Q: Which surface does this nanobody cover on its target, bacterial large ribosomal subunit protein uL24?

Target: MKKIRKGDRVVILSGNDKGRSGEVIKVNPGESKALVRGINMVKRHQRQTQKQEAGIISKEAPIHLSNLAIADPKDGKPTRVGFRMNADGGKVRFAKRSGELIDG

Starting binder: QVQLQESGGGLVQAGGSLRLSCAASGSISSPFIMGWYRQAPGKEREFVAGILWSGRASYADSVKGRFTISRDNAKNTVYLQMNSLKPEDTAVYYCAVTEYYRDDPLGRDQSSMDYWGQGTQVTVSS

Predicted complex (target, then binder):
């Protein structure tokens, strides 16, 4: 079971963005990294394409999952993730700190 | 570069209702905590209500049961429904937001907030 998924609200635990929070927009499980909206912004040189103008843009760079924690829906504090079975037989995540459901 | 625009203030009779709103725009992408504070003449600014991205809210004791905070995450907008208004609710009401987690659940400490609106006057006549 993956603990951090696209759409999750996370808190940044280290680095220049320590303490910031944001929504996970992509997870790369093979590299143990994620993109978080507005976090770890870098400038990239964008070549002109049929759909995009050339120029310098700001984009999220990957951040290692070890530097992220799920924000507890109850109070926003960083939390560890637990799993339990729902009535449909699927697994759902919960914040171990508060017991609150992460998935709904 | 971040702008907060409050609206909805005004004059109202005691027992009446007002709805405040505040939209955050500019270089802010994911407000973590949004909240409302107020400052009456001659008093320090005080917490009224705060709300997480998850919808979890907290209220000052003086407004519990009368005020309701809510937010629209798609619009980065926070609302304060104020019912059963009293003359002591008269104040300038400020919207505030942060994108940071701090050890201050739901934004009760105003030092946890990074961006502030200019305020909107609420006057409750007796």

A: It covers strands bearing target R9, V11 and G19 to S21, plus the loop from P73 to P78. All structures and outcomes here are computed predictions, with no lab measurement behind them.

Q: Binder F32 rests against target R9, S21 and G76. What would you anticipate for binding with F32Y?

A: A predicted decline. The variant has no reliable pose, but the added hydroxyl may be hard to accommodate there. The parent sequence, meaning the best design so far, stays.

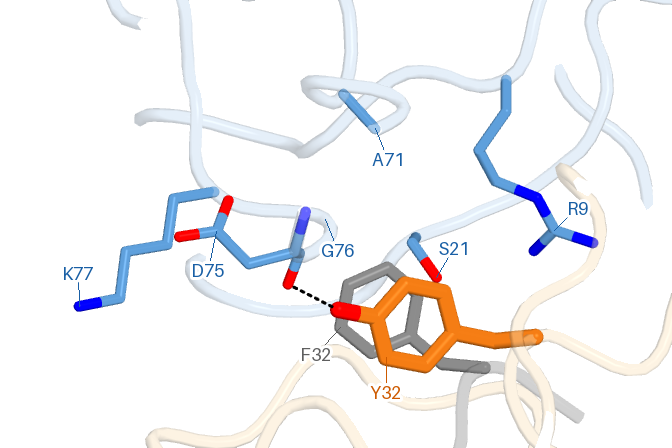
F32Y near target R9, S21 and G76, with the old side chain gray, the new one orange and target residues blue. Only one of the repeated predictions is pictured each time, with dashes for its possible hydrogen bonds; the text follows the consensus of the predictions, so the two can differ.

Q: Binder R56 touches target K74 and forms a salt bridge with target E100. Is R56D a gain, a loss or neutral?

A: A large predicted loss, with no dependable pose. Aspartate is shorter and probably repels that glutamate.

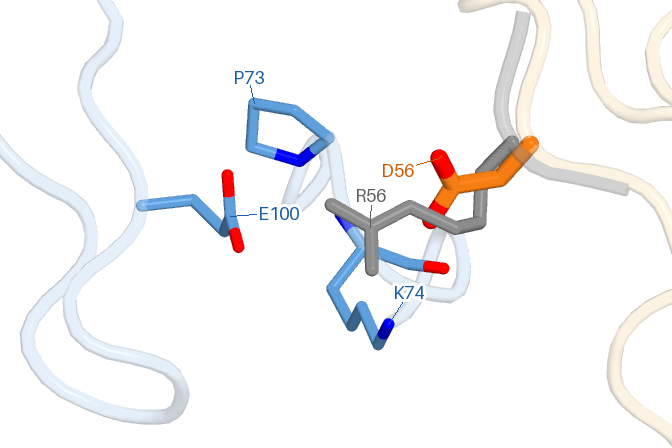
R56D beside target P73, K74 and E100.

Q: Binder P31 grazes target R9, while F32 meets target R9, S21 and G76. Does P31N with F32Y favour binding or disfavour it?

A: The pair is predicted to disfavour it strongly, leaving the placement uncertain. Losing proline's rigidity may compound the tyrosine's cost.

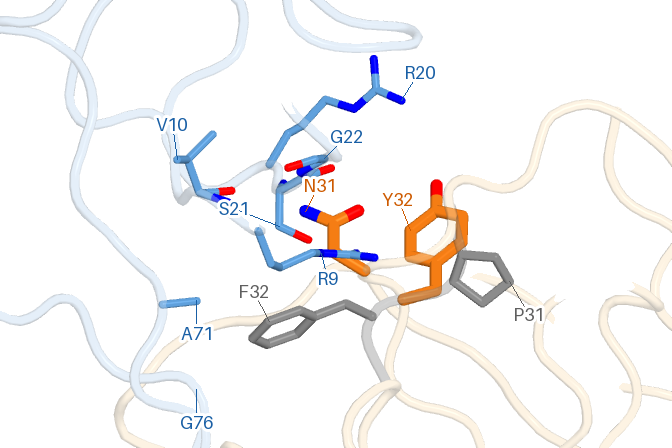
P31N and F32Y, overlaid on the parent's pose, near target R9, S21 and G76.

Q: Binder I28 has no steady contact; E99 makes a salt bridge to target R20 and backbone hydrogen bonds to target S21. Should I worry about I28F with E99H?

A: No, predicted binding improves, and both changes join the parent sequence. F28 lies against target G38 and M41, while H99 keeps a backbone bond to target S21 without the salt bridge. The new nonpolar contact may help, but neither change can take the credit alone.

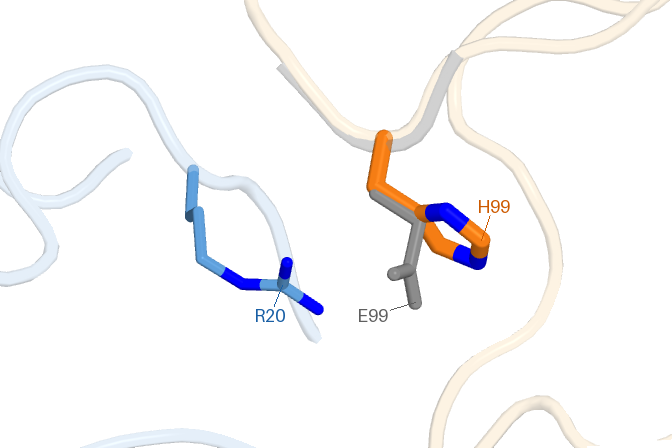
E99H beside target R20.

Q: Binder S30 hydrogen-bonds to target R9; Y101 contacts target V11 and G76 to P78, and pairs backbones with target G19. With S30F and Y101R, is binding stronger or weaker?

A: Much weaker, as modelled, with no trustworthy pose. Phenylalanine might crowd target R9, or arginine might repel target K77.

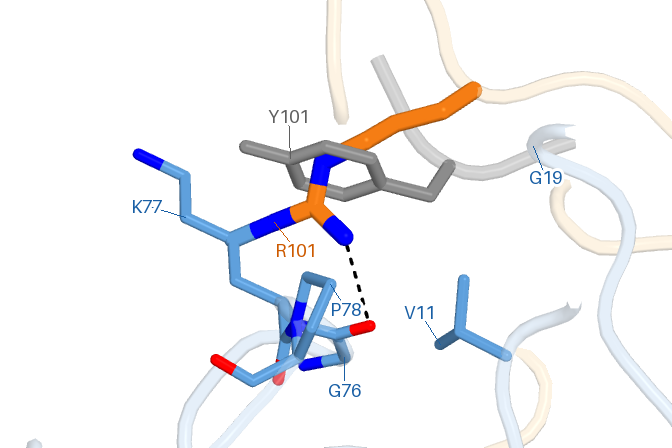
Y101R among target V11, G19, K77 and P78.

Q: Binder F32 now touches target S21 and G76, and Y100 lies on target G19 and R20. Does binding get worse or better with F32Y and Y100E?

A: Far worse, the prediction says, and no clear pose emerges. Removing the ring at binder position 100 plausibly adds to the F32Y penalty.

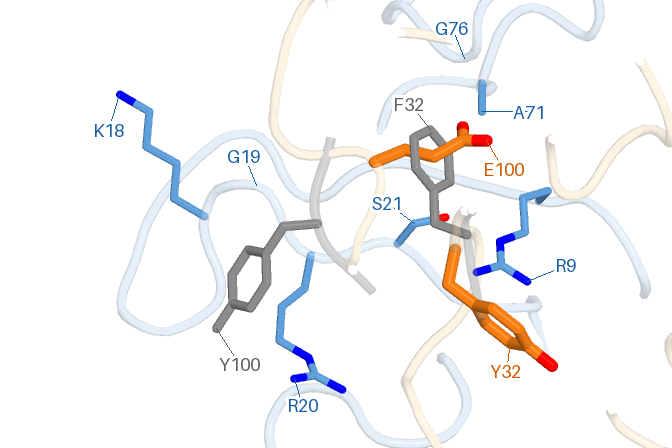
F32Y and Y100E, overlaid on the parent's pose, near target G19, R20, S21 and G76.

Q: Binder S29 only brushes target S21, G22 and R37. What would you expect from S29F?

A: A decline in predicted binding. The new contacts are uncertain, but a bulky ring may not fit this part of the loop.

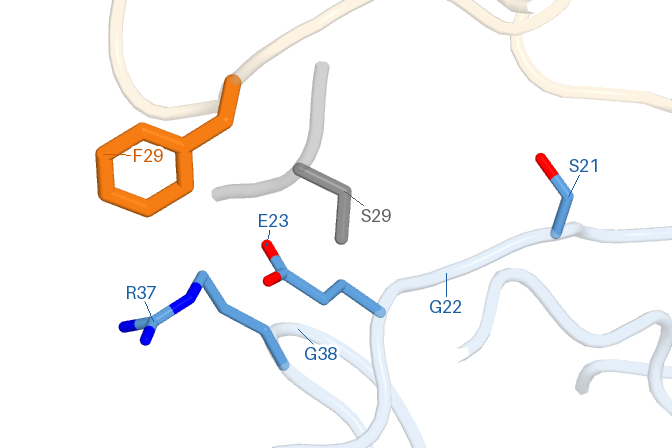
S29F near target S21, G22 and R37.

Q: And S29G, at that same lightly touching serine: gain, loss or neutral?

A: A predicted gain, which is carried forward. G29 just grazes target R37, and binder H99 now rests on target R20. Glycine's small size or backbone freedom may let the loops settle better.

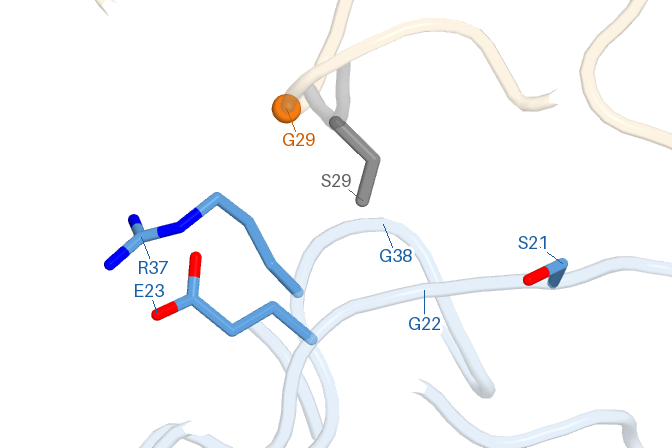
S29G near target S21, G22 and R37.

Q: Binder F32 still meets target S21 and G76. Does F32L favour binding or disfavour it?

A: It is predicted to favour binding and enters the parent sequence. L32 keeps both contacts, binder Y101 gains packing against target G19, and binder W53 loses contact with target G76. A smaller nonpolar side chain seems to fit better here.

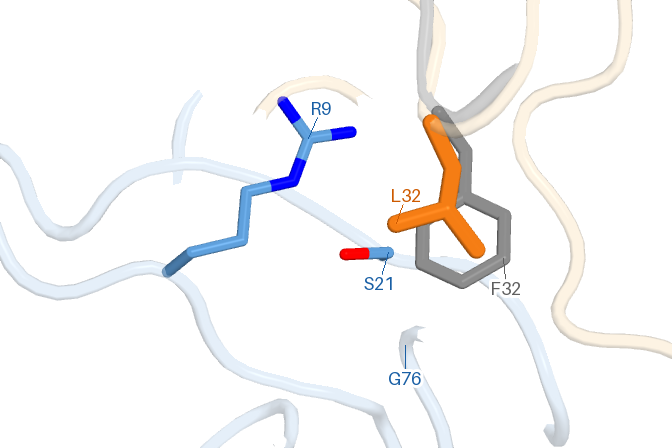
F32L beside target R9, S21 and G76.

Q: With that leucine against target S21 and G76, should L32E concern me?

A: Yes, binding is predicted to worsen sharply. E32 forms a salt bridge with target R9 and a hydrogen bond to target S21, while binder W53 loses contact with target D72. The new bonds probably fail to repay the cost of stripping water from a carboxylate.

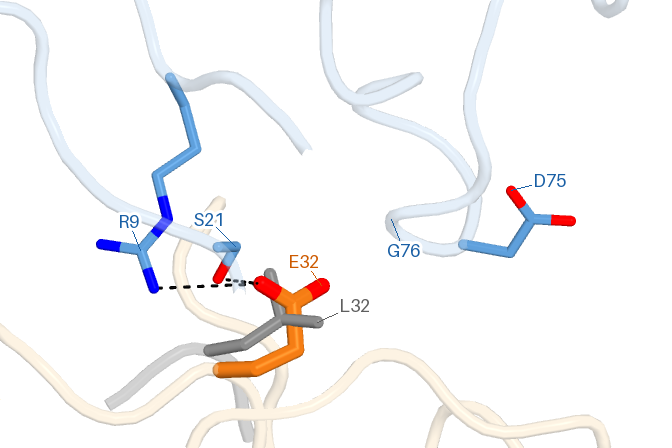
L32E beside target R9, S21, D75 and G76.

Q: Binder D103 hardly reaches target K77. Is binding stronger or weaker with D103N?

A: Neither; it is computed to be about equal, so D103 stays. Asparagine makes the same marginal contact, suggesting that this charge matters little.

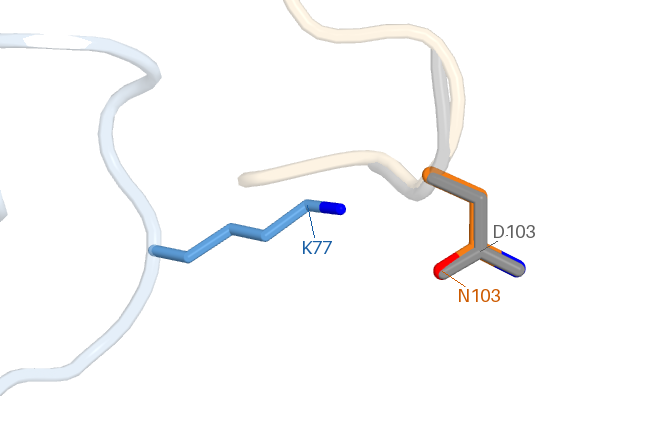
D103N near target K77.

Q: Binder F28 sits against target G38 and M41. Can you tell me whether binding gets worse or better with F28Y?

A: Most likely neither, by prediction, and F28 remains. Tyrosine keeps both contacts, and binder S30 adds a hydrogen bond to target R9. There appears to be room for a hydroxyl here.

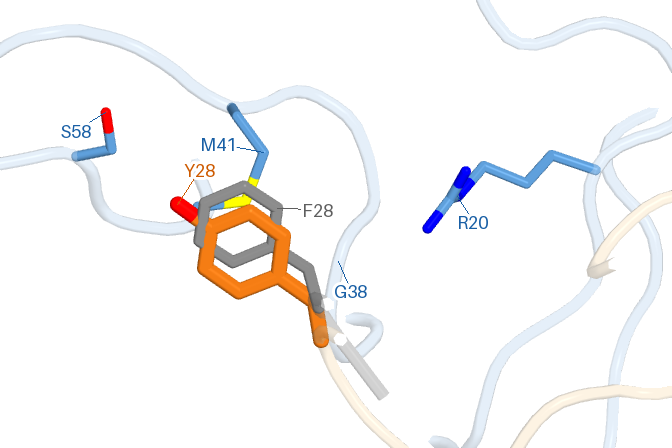
F28Y beside target G38 and M41.

Q: Binder S30 has a backbone hydrogen bond to target R9, and Y100 covers target G19 and R20. What do you anticipate from S30L with Y100A?

A: A steep predicted decline. L30 keeps the backbone bond, but A100 scarcely reaches either partner, and binder H99 comes off target R20. Lost packing is the likely cause, though the two changes are not separated.

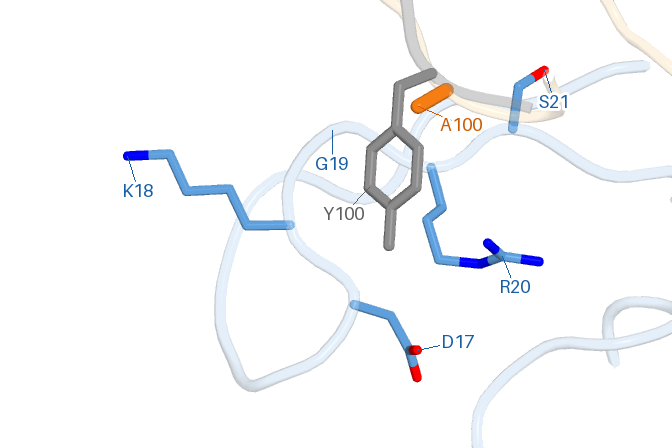
Y100A near target G19 and R20.

Q: How would you label Y100D alone, replacing that ring over target G19 and R20: gain, loss or neutral?

A: A large predicted loss. D100 touches target R20 and forms a salt bridge with it, but leaves target G19, and binder L32 loses target S21. Binder H99 gains a backbone hydrogen bond to target S21, and binder D103 a salt bridge with target K77. These polar links apparently cannot replace the ring's broad packing.

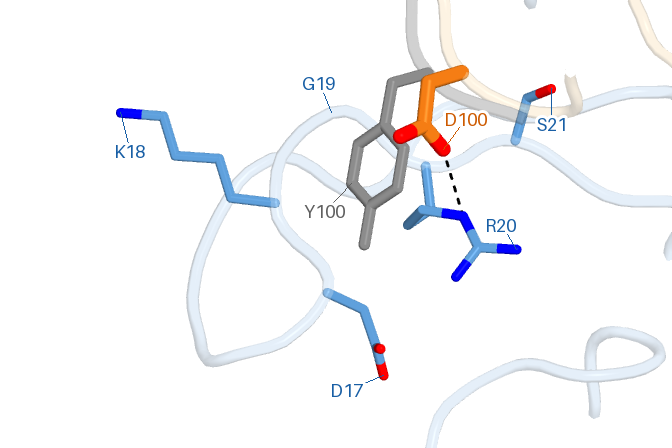
Y100D near target G19, R20 and S21.

Q: Returning to binder F28, on target G38 and M41, does F28L favour binding or disfavour it?

A: Neither, the prediction suggests, so the parent sequence stands. L28 only skims target R20, R37 and G38, and binder H99 loses its packing on target R20. The contacts do not explain this tolerance, which cautions against crediting the earlier gain to F28's ring.

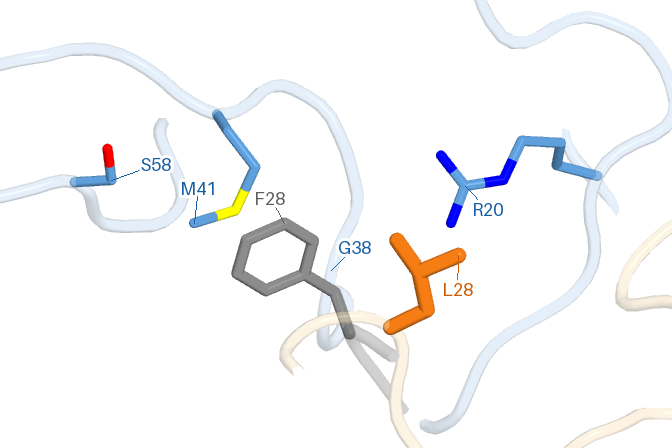
F28L near target R20, G38 and M41.

Q: Binder R56 touches target K74 and pairs with target E100, while F28 meets target G38 and M41. Should I worry about F28Y with R56H?

A: No, predicted binding is about unchanged, and neither change is kept. Y28 holds the same contacts, while H56 packs against target K74 and E100 and hydrogen-bonds to the latter. That bond may stand in for the salt bridge.

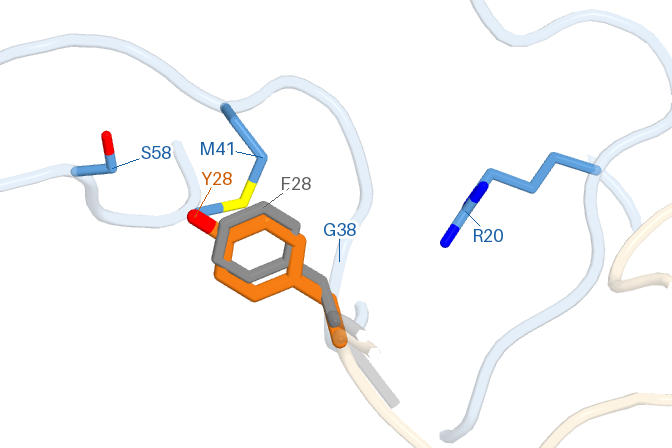
F28Y near target R20, G38 and M41.

Q: Which design comes out best?

A: The one carrying I28F, S29G, F32L and E99H. It is predicted to bind far better than the start, with a confidently modelled interface.

Its sequence: QVQLQESGGGLVQAGGSLRLSCAASGSFGSPLIMGWYRQAPGKEREFVAGILWSGRASYADSVKGRFTISRDNAKNTVYLQMNSLKPEDTAVYYCAVTHYYRDDPLGRDQSSMDYWGQGTQVTVSS

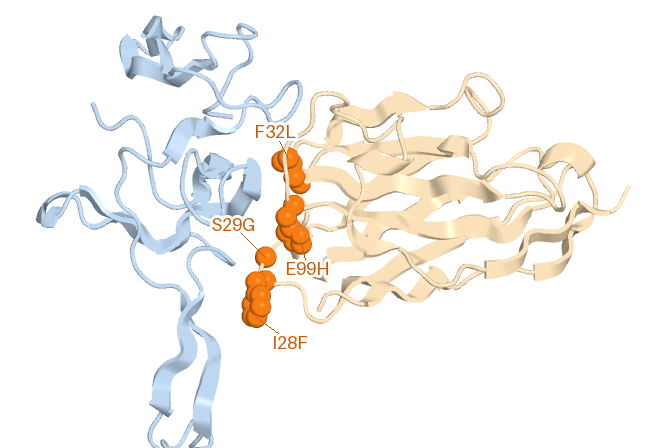
The final complex, with the target pale blue, the binder pale orange and side chains that differ from the start as orange spheres.

Q: What does this target want from a binder?

A: The predictions favour packing and backbone hydrogen bonds along target G19 to S21. Binder H99 and Y101 supply the backbone pairing, Y100 lays an aromatic ring over target G19 and R20, and Y101 also reaches target V11, K77 and P78. Binder L52, W53, S54 and P105 lie along the target's A71 to D75 stretch, though no variant probes them.

On the binder, the predictions favour leucine at 32, glycine at 29 and a hydrogen-bond donor at 56 facing target E100. Position 28 accepts phenylalanine, tyrosine or leucine, and 103 needs no charge. They disfavour a bulky ring at 29, tyrosine at 32, and acidic side chains at 32, 56 or 100, even where a new salt bridge forms.